Researcher: The target is a response regulatory domain-containing protein from Nitrospirota bacterium, possibly just one domain of it.

Target sequence: MSGERILIVEDEAIQGMAAKDVLAKDGYDVMPVPFTGEEAIELIEQSPPDLAIIDITLGDEIDGIQVARHLLKKHKVPIIYLTAHTDDETIDEAKKTEPFGFIYKPCEDRDLLKMVDEALKDTDT

Starting minibinder: GFRVRRELTREEKNGIPRYLVRVTVEDKRGRRRRFAPRFRAFYFELGMRLVEMLIEEAKRALRNQ

Predicted starting complex, target first:
């Protein structure tokens, strides 16, 4: 069913829109892509997603981990982090939000689709 | 119709040059849509085409309110 709402937070606009196209093509209801943490928080407050895909390093004052923490304050939503590379301390902070998993960029479309499907299946059970 | 403002800023993150484009789209009633995409400077033309697509989406959304 196309009822699962997916939030993608990615400050690289071309990458964010590409990921949206991949997921939408596979039948997911992808929310408008915010390009900043502030935009992401505004969207979350209007209507929370069923799953969030969040780039850990956003180019603003609000990073991806802070977006995840904001979402998780009121909602039990699986988090999938995207990362190109990062230090152990940042990974450790991300792990404290208990994400479903991590995807290291660059990633293949099928790997993204597989992890999204698994994360949503886990919450449906 | 619409008043569109584009503010282009060059920035660098982790040694990679990129652009930030702050956009405001405002209709005649003063209702606004704002967004601020970034893209690597290497993809400037593709990035600016994406910005223009987002502007048209914003105009459409404002018309349908």
């Amino acid at each position: 069913m196309s009822g699962e709402r997916i939030l993608i937070v990615e400050d690289e606009a071309i990458q964010g829109m590409a990921a949206k196209d991949v997921l939408a093509k596979d039948g997911y209801d992808v929310m408008p892509v915010p390009f900043t943490g502030e935009e992401a928080i505004e969207l979350i407050e209007q209507s929370p997603p069923d799953l969030a895909i969040i780039d850990i390093t956003l180019g603003d004052e609000i990073d991806g981990i802070q977006v995840a923490r904001h979402l998780l304050k009121k909602h039990k939503v699986p988090i999938i982090y995207l990362t190109a590379h990062t230090d152990d301390e940042t990974i450790d902070e991300a792990k404290k939000t208990e994400p479903f998993g991590f995807i290291y960029k660059p990633c293949e479309d099928r790997d993204l689709l597989k992890m999204v499907d698994e994360a949503l299946k886990d919450t449906d059970t | 119709g619409f008043r569109v403002r584009r503010e282009l800023t060059r920035e660098e993150k982790n040694g990679i040059p990129r652009y930030l484009v702050r956009v405001t789209v405002e209709d005649k009633r003063g209702r606004r849509r704002r967004f601020a995409p970034r893209f690597r400077a290497f993809y400037f033309e593709l990035g600016m085409r994406l910005v223009e697509m987002l502007i048209e989406e914003a105009k459409r959304a404002l018309r349908n309110q």

All structures and binding effects discussed here are model predictions, not experimental measurements.

What does the binder variant Arg18→Met/Pro37→Ala/Leu46→Met do?

Modeller: Computed binding goes down. In the parent sequence, Arg18 forms salt bridges with the target's Asp11 and Glu12, Pro37 rests on target Phe35, and Leu46 lies against target Ile14. Methionine cannot replace that charge, and alanine offers less surface than proline. Either could matter, but the mutations come together and the variant has no reliable pose.

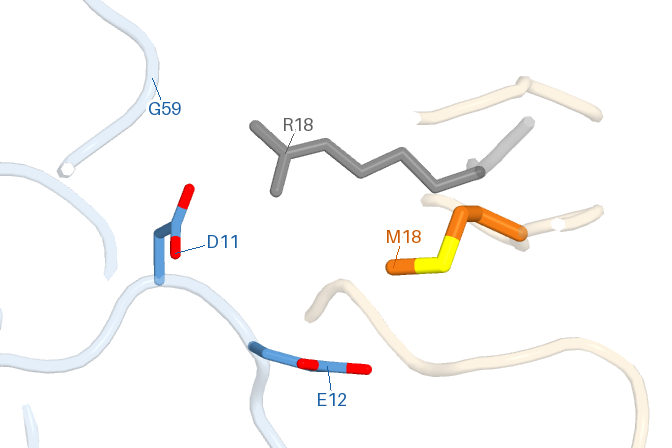
Arg18→Met near target Asp11, Glu12 and Gly59, with the old side chain gray, the new one orange and target residues blue. Throughout, dashed lines are the polar contacts of just the one model drawn; a bond that most other predictions lack is treated as absent in the text.

Researcher: What about Thr24→Glu?

Modeller: Predicted affinity is about unchanged. Neither residue at this position in the binder's second strand keeps a contact with the target, so the added charge has no evident partner. The parent sequence stays.

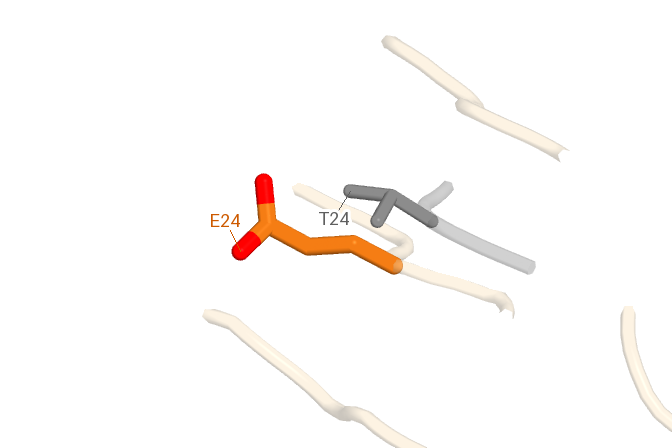
Thr24→Glu, with no target residue near enough to draw.

Researcher: And Arg34→Tyr/Leu50→Trp?

Modeller: That gives a predicted loss. Binder Arg34 only grazes target Glu39, while Leu50, in the binder's helix, sits against target Ala13, Ile14 and Met17. Tryptophan may be too bulky for that patch, though the variant's placement is uncertain and the tyrosine could contribute.

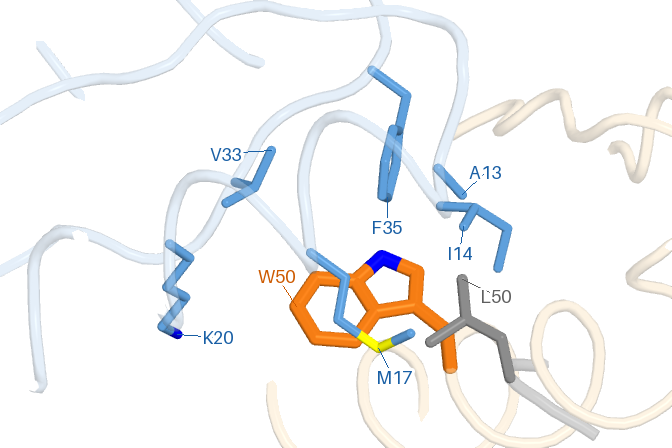
Leu50→Trp beside target Ala13, Ile14, Met17 and Lys20.

Researcher: How does Glu7→Leu fare?

Modeller: It scores below the parent sequence. Glu7, in the binder's first strand, has no stable target contact, yet the leucine variant cannot be placed with confidence. The contacts don't explain this loss.

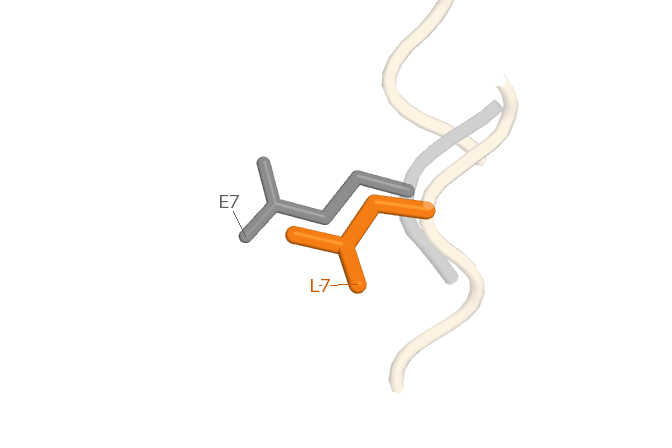
Glu7→Leu, with no target residue within drawing range.

Researcher: Does the charge reversal Arg60→Glu change anything?

Modeller: Computed binding holds about level. This position in the binder's helix has no lasting target contact either way. Elsewhere, binder Lys13 settles against target Thr57, while hydrogen bonds disappear between binder Ala36 and target Glu39, and between binder Arg38 and target Gly59. The mutation is not kept.

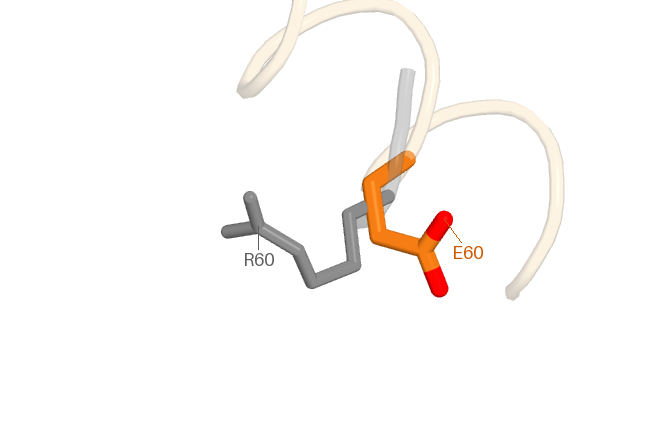
Arg60→Glu, with no target residue close enough to show.

Researcher: What happens with Leu46→Glu/Gly47→Ala?

Modeller: Predicted affinity falls. In the binder's helix, Leu46 leans on target Ile14 and Gly47 just brushes it. A carboxylate is a poor match for that nonpolar side chain, and alanine's methyl might crowd it. Both explanations are inferences, since no dependable pose emerges.

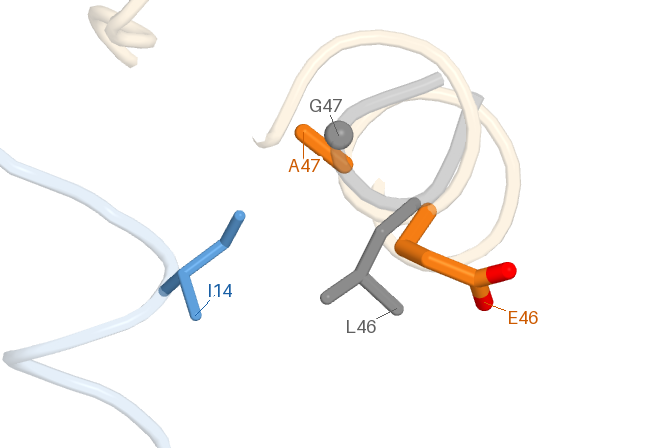
Leu46→Glu/Gly47→Ala near target Ile14, with the variant laid onto the parent's pose.

Researcher: And Ala61→Arg?

Modeller: It scores about level with the parent sequence. Ala61, late in the binder's helix, has no steady partner, whereas the longer arginine reaches target Pro32. That contact brings no clear predicted benefit here, so alanine stays.

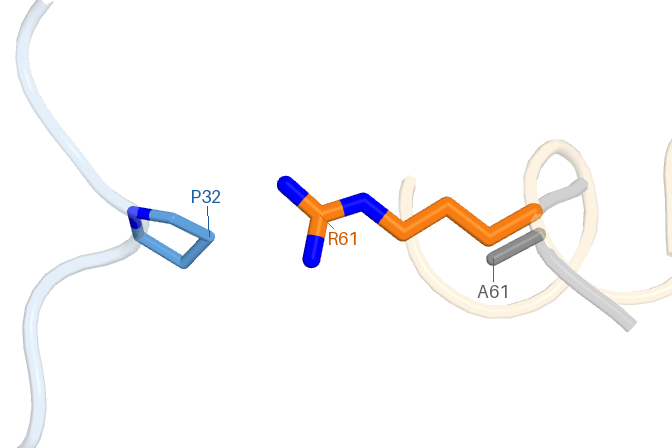
Ala61→Arg beside target Pro32.

Researcher: What comes of Lys13→Arg/Tyr43→Val?

Modeller: There is no clear predicted change, and the variant is not adopted. Binder Lys13 lightly touches target Thr57, and Tyr43, in a binder loop, lies against target Ile14. The mutations keep the positive charge and remove an aromatic ring, but the resulting pose is too uncertain to show that either is harmless.

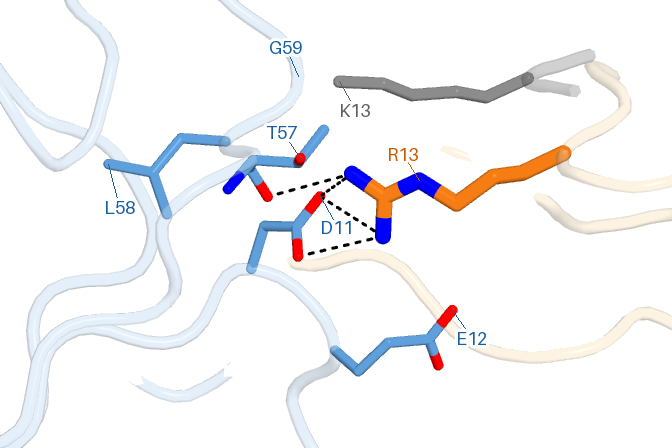
Lys13→Arg near target Asp11, Glu12, Thr57 and Gly59.

Researcher: What about Lys13→Arg/Phe39→Tyr/Tyr43→Phe?

Modeller: This variant scores below the parent sequence. Binder Phe39, in the fourth strand, and Tyr43 both contact target Ile14. Both stay aromatic, but one gains a hydroxyl and the other loses one. A polar group at 39 may suit that nonpolar contact poorly, though with Lys13 also changed and no trustworthy pose, the cause remains open.

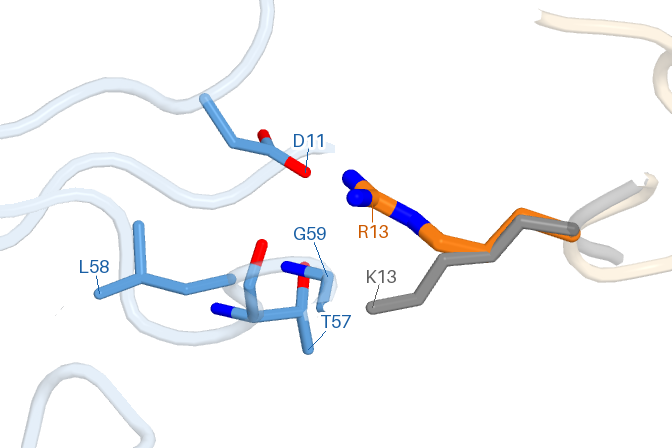
Lys13→Arg near target Asp11, Thr57 and Gly59, with the variant overlaid on the parent's pose.

Researcher: How does Pro37→Thr/Leu50→Ile compare?

Modeller: Computed binding goes down. Threonine replaces the rigid binder proline that meets target Phe35, and isoleucine reshapes the side chain facing target Ala13, Ile14 and Met17. A looser, more polar loop is a plausible cause, but neither mutation is isolated and the binder's position is unresolved.

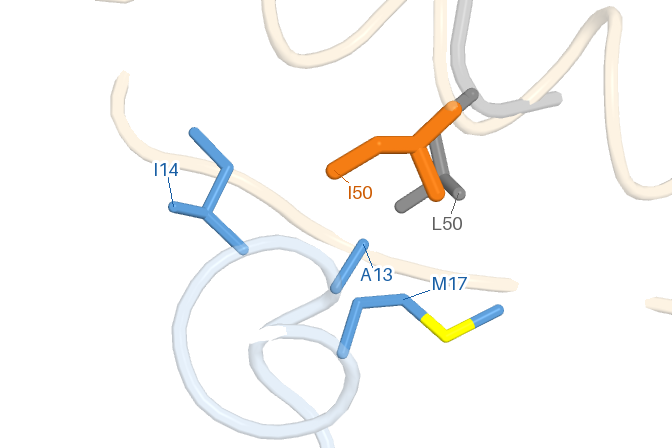
Leu50→Ile beside target Ala13, Ile14 and Met17.

Researcher: And Glu11→Asp/Phe42→Glu/Leu50→Val?

Modeller: That brings a predicted gain and becomes the parent sequence. Binder positions 11 and 42 have no steady target contact before or after. Val50 keeps target Ala13 and Met17 but gives up Ile14. Meanwhile, binder Phe35 meets the target's own Phe35, and binder Lys13 rests on target Thr57, though it also nears the like charge of target Lys105. The smaller valine may let the helix seat differently, but the credit belongs to the combination.

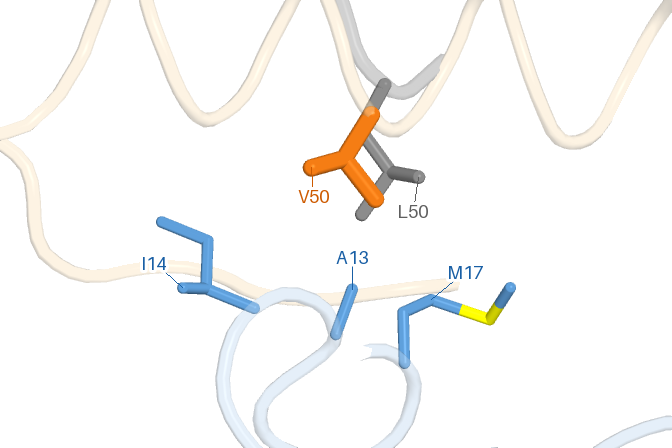
Leu50→Val beside target Ala13, Ile14 and Met17.

Researcher: What does Phe35→Met do in the binder?

Modeller: Predicted affinity rises, and the methionine is carried forward. The old ring, in the binder's third strand, presses against target Phe35, while methionine only skims that residue and target Glu39. A flexible side chain may be easier to accommodate, though lighter contact does not itself explain the gain.

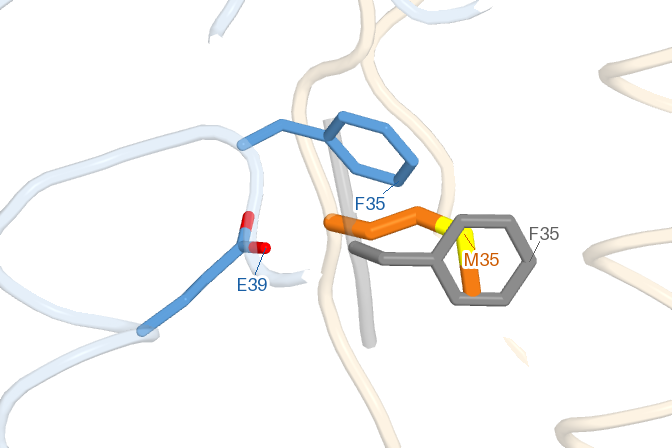
Binder Phe35→Met near target Phe35 and Glu39.

Researcher: What about Arg33→Ile/Ala61→Arg?

Modeller: It scores far above the parent sequence and replaces it. Binder Arg61 again reaches target Pro32, while position 33 has no steady target contact with either residue. Binder Met35 now sits firmly against target Phe35, and binder Lys13 is no longer close to target Lys105. Isoleucine favors strands and might steady the binder's third strand. Since Ala61→Arg alone is neutral in an earlier parent, the predicted gain may depend on Ile33, the pairing or the intervening mutations.

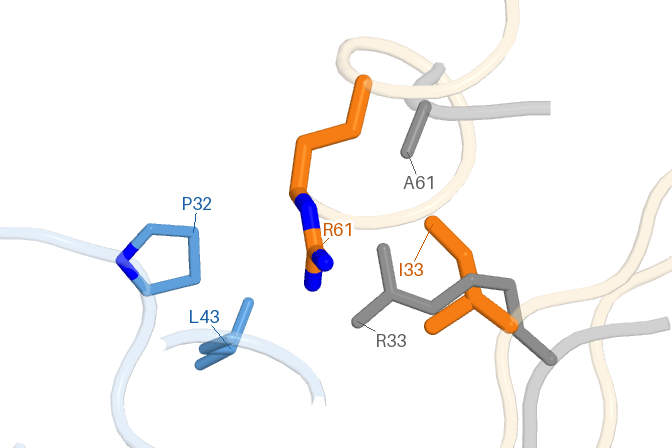
Arg33→Ile/Ala61→Arg near target Pro32 and Leu43.

Researcher: How does Lys13→Arg/Thr24→Ile/Leu46→Glu fare?

Modeller: Predicted affinity falls sharply. In the current parent, binder Lys13 forms a salt bridge with target Asp11 and lies along target Thr57, hydrogen bonding to its backbone. Arginine loses these interactions and merely grazes target Gly59 and Asp60. Binder Ile24 makes no steady contact, and Glu46 puts a charge against target Ile14.

Binder Val50 picks up Ile14, but Arg18 and Arg38 lose contacts with target Asp11, and Met35 loses its hold on target Phe35. Disruption around both Asp11 and Ile14 could contribute.

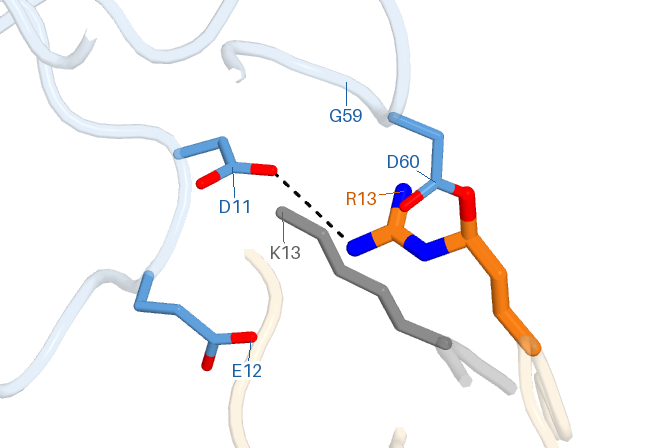
Lys13→Arg near target Asp11, Glu12, Gly59 and Asp60, with the old binder laid onto the new pose.

Researcher: And Pro37→Leu?

Modeller: The result is a large predicted loss. Binder Pro37 lies against target Phe35, and with leucine there is no convincing pose. Leucine is also nonpolar, so proline's shape or backbone restraint probably matters, perhaps by positioning the neighboring Arg38. That fits the predicted losses in the variants carrying alanine or threonine here.

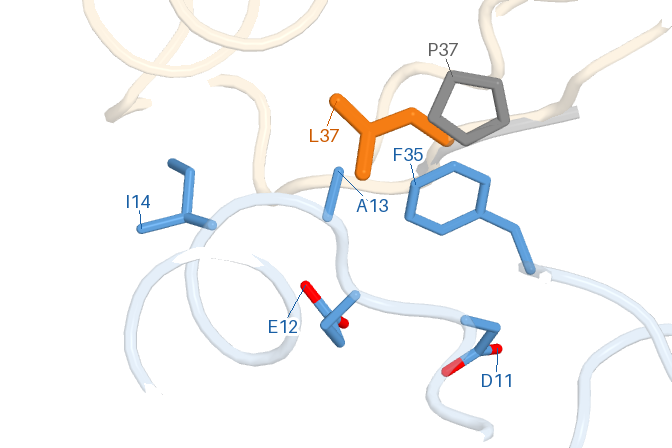
Pro37→Leu near target Ala13, Ile14 and Phe35, with the variant superimposed on the parent's pose.

Researcher: What happens with Glu57→Tyr?

Modeller: Computed binding goes down steeply. Glu57, in the binder's helix, forms a salt bridge with target Lys20 in the parent sequence. Tyrosine trades that for contact with target Met17, which suggests the charge pair is worth more here than added nonpolar surface.

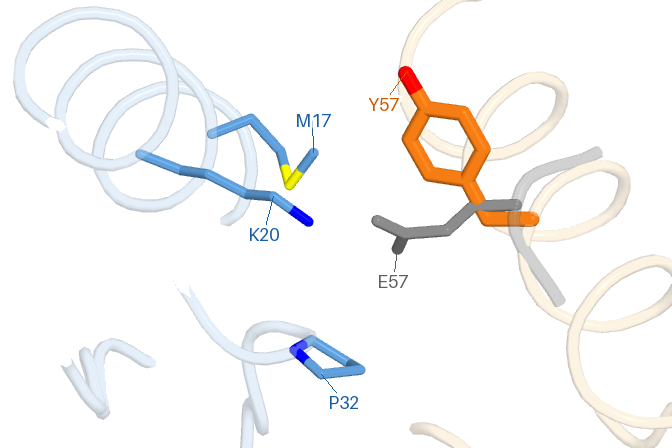
Glu57→Tyr near target Met17, Lys20 and Pro32.

Researcher: What about Arg38→Pro/Phe39→Tyr/Leu54→Val?

Modeller: It scores far below the parent sequence. Binder Arg38 makes backbone-to-backbone hydrogen bonds with target Asp11 and Ala13, lies against target Asp11 and Gly59, hydrogen bonds to Gly59's backbone and pairs with target Asp60. Proline has neither the backbone NH nor the charge, making it a likely cause. However, Tyr39 also adds a hydroxyl at a position facing target Ile14, and Val54 shortens a side chain touching target Met17 and Phe35. No reliable pose separates these effects.

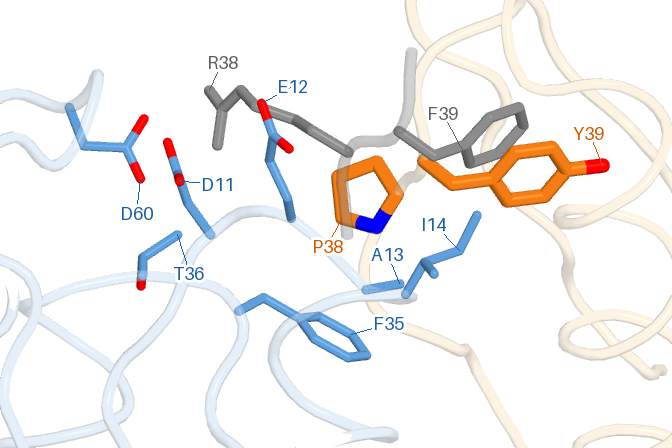
Arg38→Pro/Phe39→Tyr near target Asp11, Ala13, Ile14 and Asp60.

Researcher: Which design comes out best overall?

Modeller: The one carrying Glu11→Asp/Arg33→Ile/Phe35→Met/Phe42→Glu/Leu50→Val/Ala61→Arg. It scores far above the starting design, and its predicted interface is confident.

Final sequence: GFRVRRELTRDEKNGIPRYLVRVTVEDKRGRRIRMAPRFRAEYFELGMRVVEMLIEEAKRRLRNQ

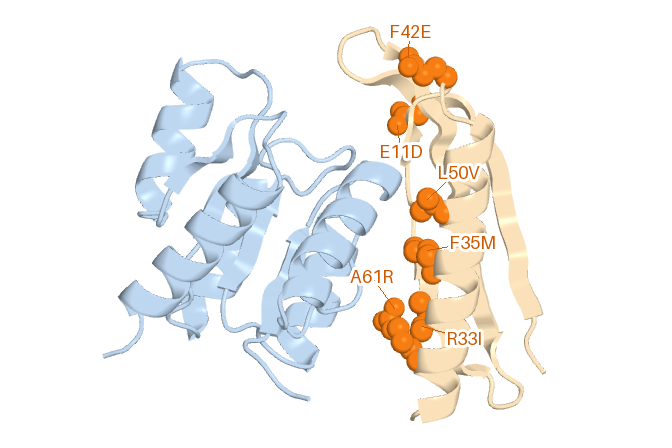
The final complex, with the target pale blue, the binder pale orange and side chains that differ from the start as orange spheres.

Researcher: What does this target want from a binder?

Modeller: The predictions favor positive side chains facing its acidic loops: binder Lys13 at target Asp11, Arg18 at Asp11 and Glu12, and Arg38 at Asp60. Backbone hydrogen bonds accompany them, from binder Arg38 to target Asp11 and Ala13, and from binder Ala36 to target Glu39. At target Lys20, the preferred partner is acidic, as binder Glu57 is.

They also favor well-fitted hydrophobic contacts. Binder Phe39, Tyr43 and Leu46 cover target Ile14, a compact Val50 meets Ala13 and Met17, and Leu54 spans Met17 and Phe35. Flexible Met35 and rigid Pro37 also meet target Phe35. Binder Arg61, reaching target Pro32, is favored together with Ile33.

The clearest things to avoid are replacing binder Pro37 with leucine or giving up Glu57's charge. Replacing Glu7 with leucine also costs predicted affinity, despite its lack of contacts. Combined mutations argue more tentatively against removing the arginines at 18 and 38, or placing arginine at 13, tyrosine at 39, an acid at 46 or a bulky ring at 50.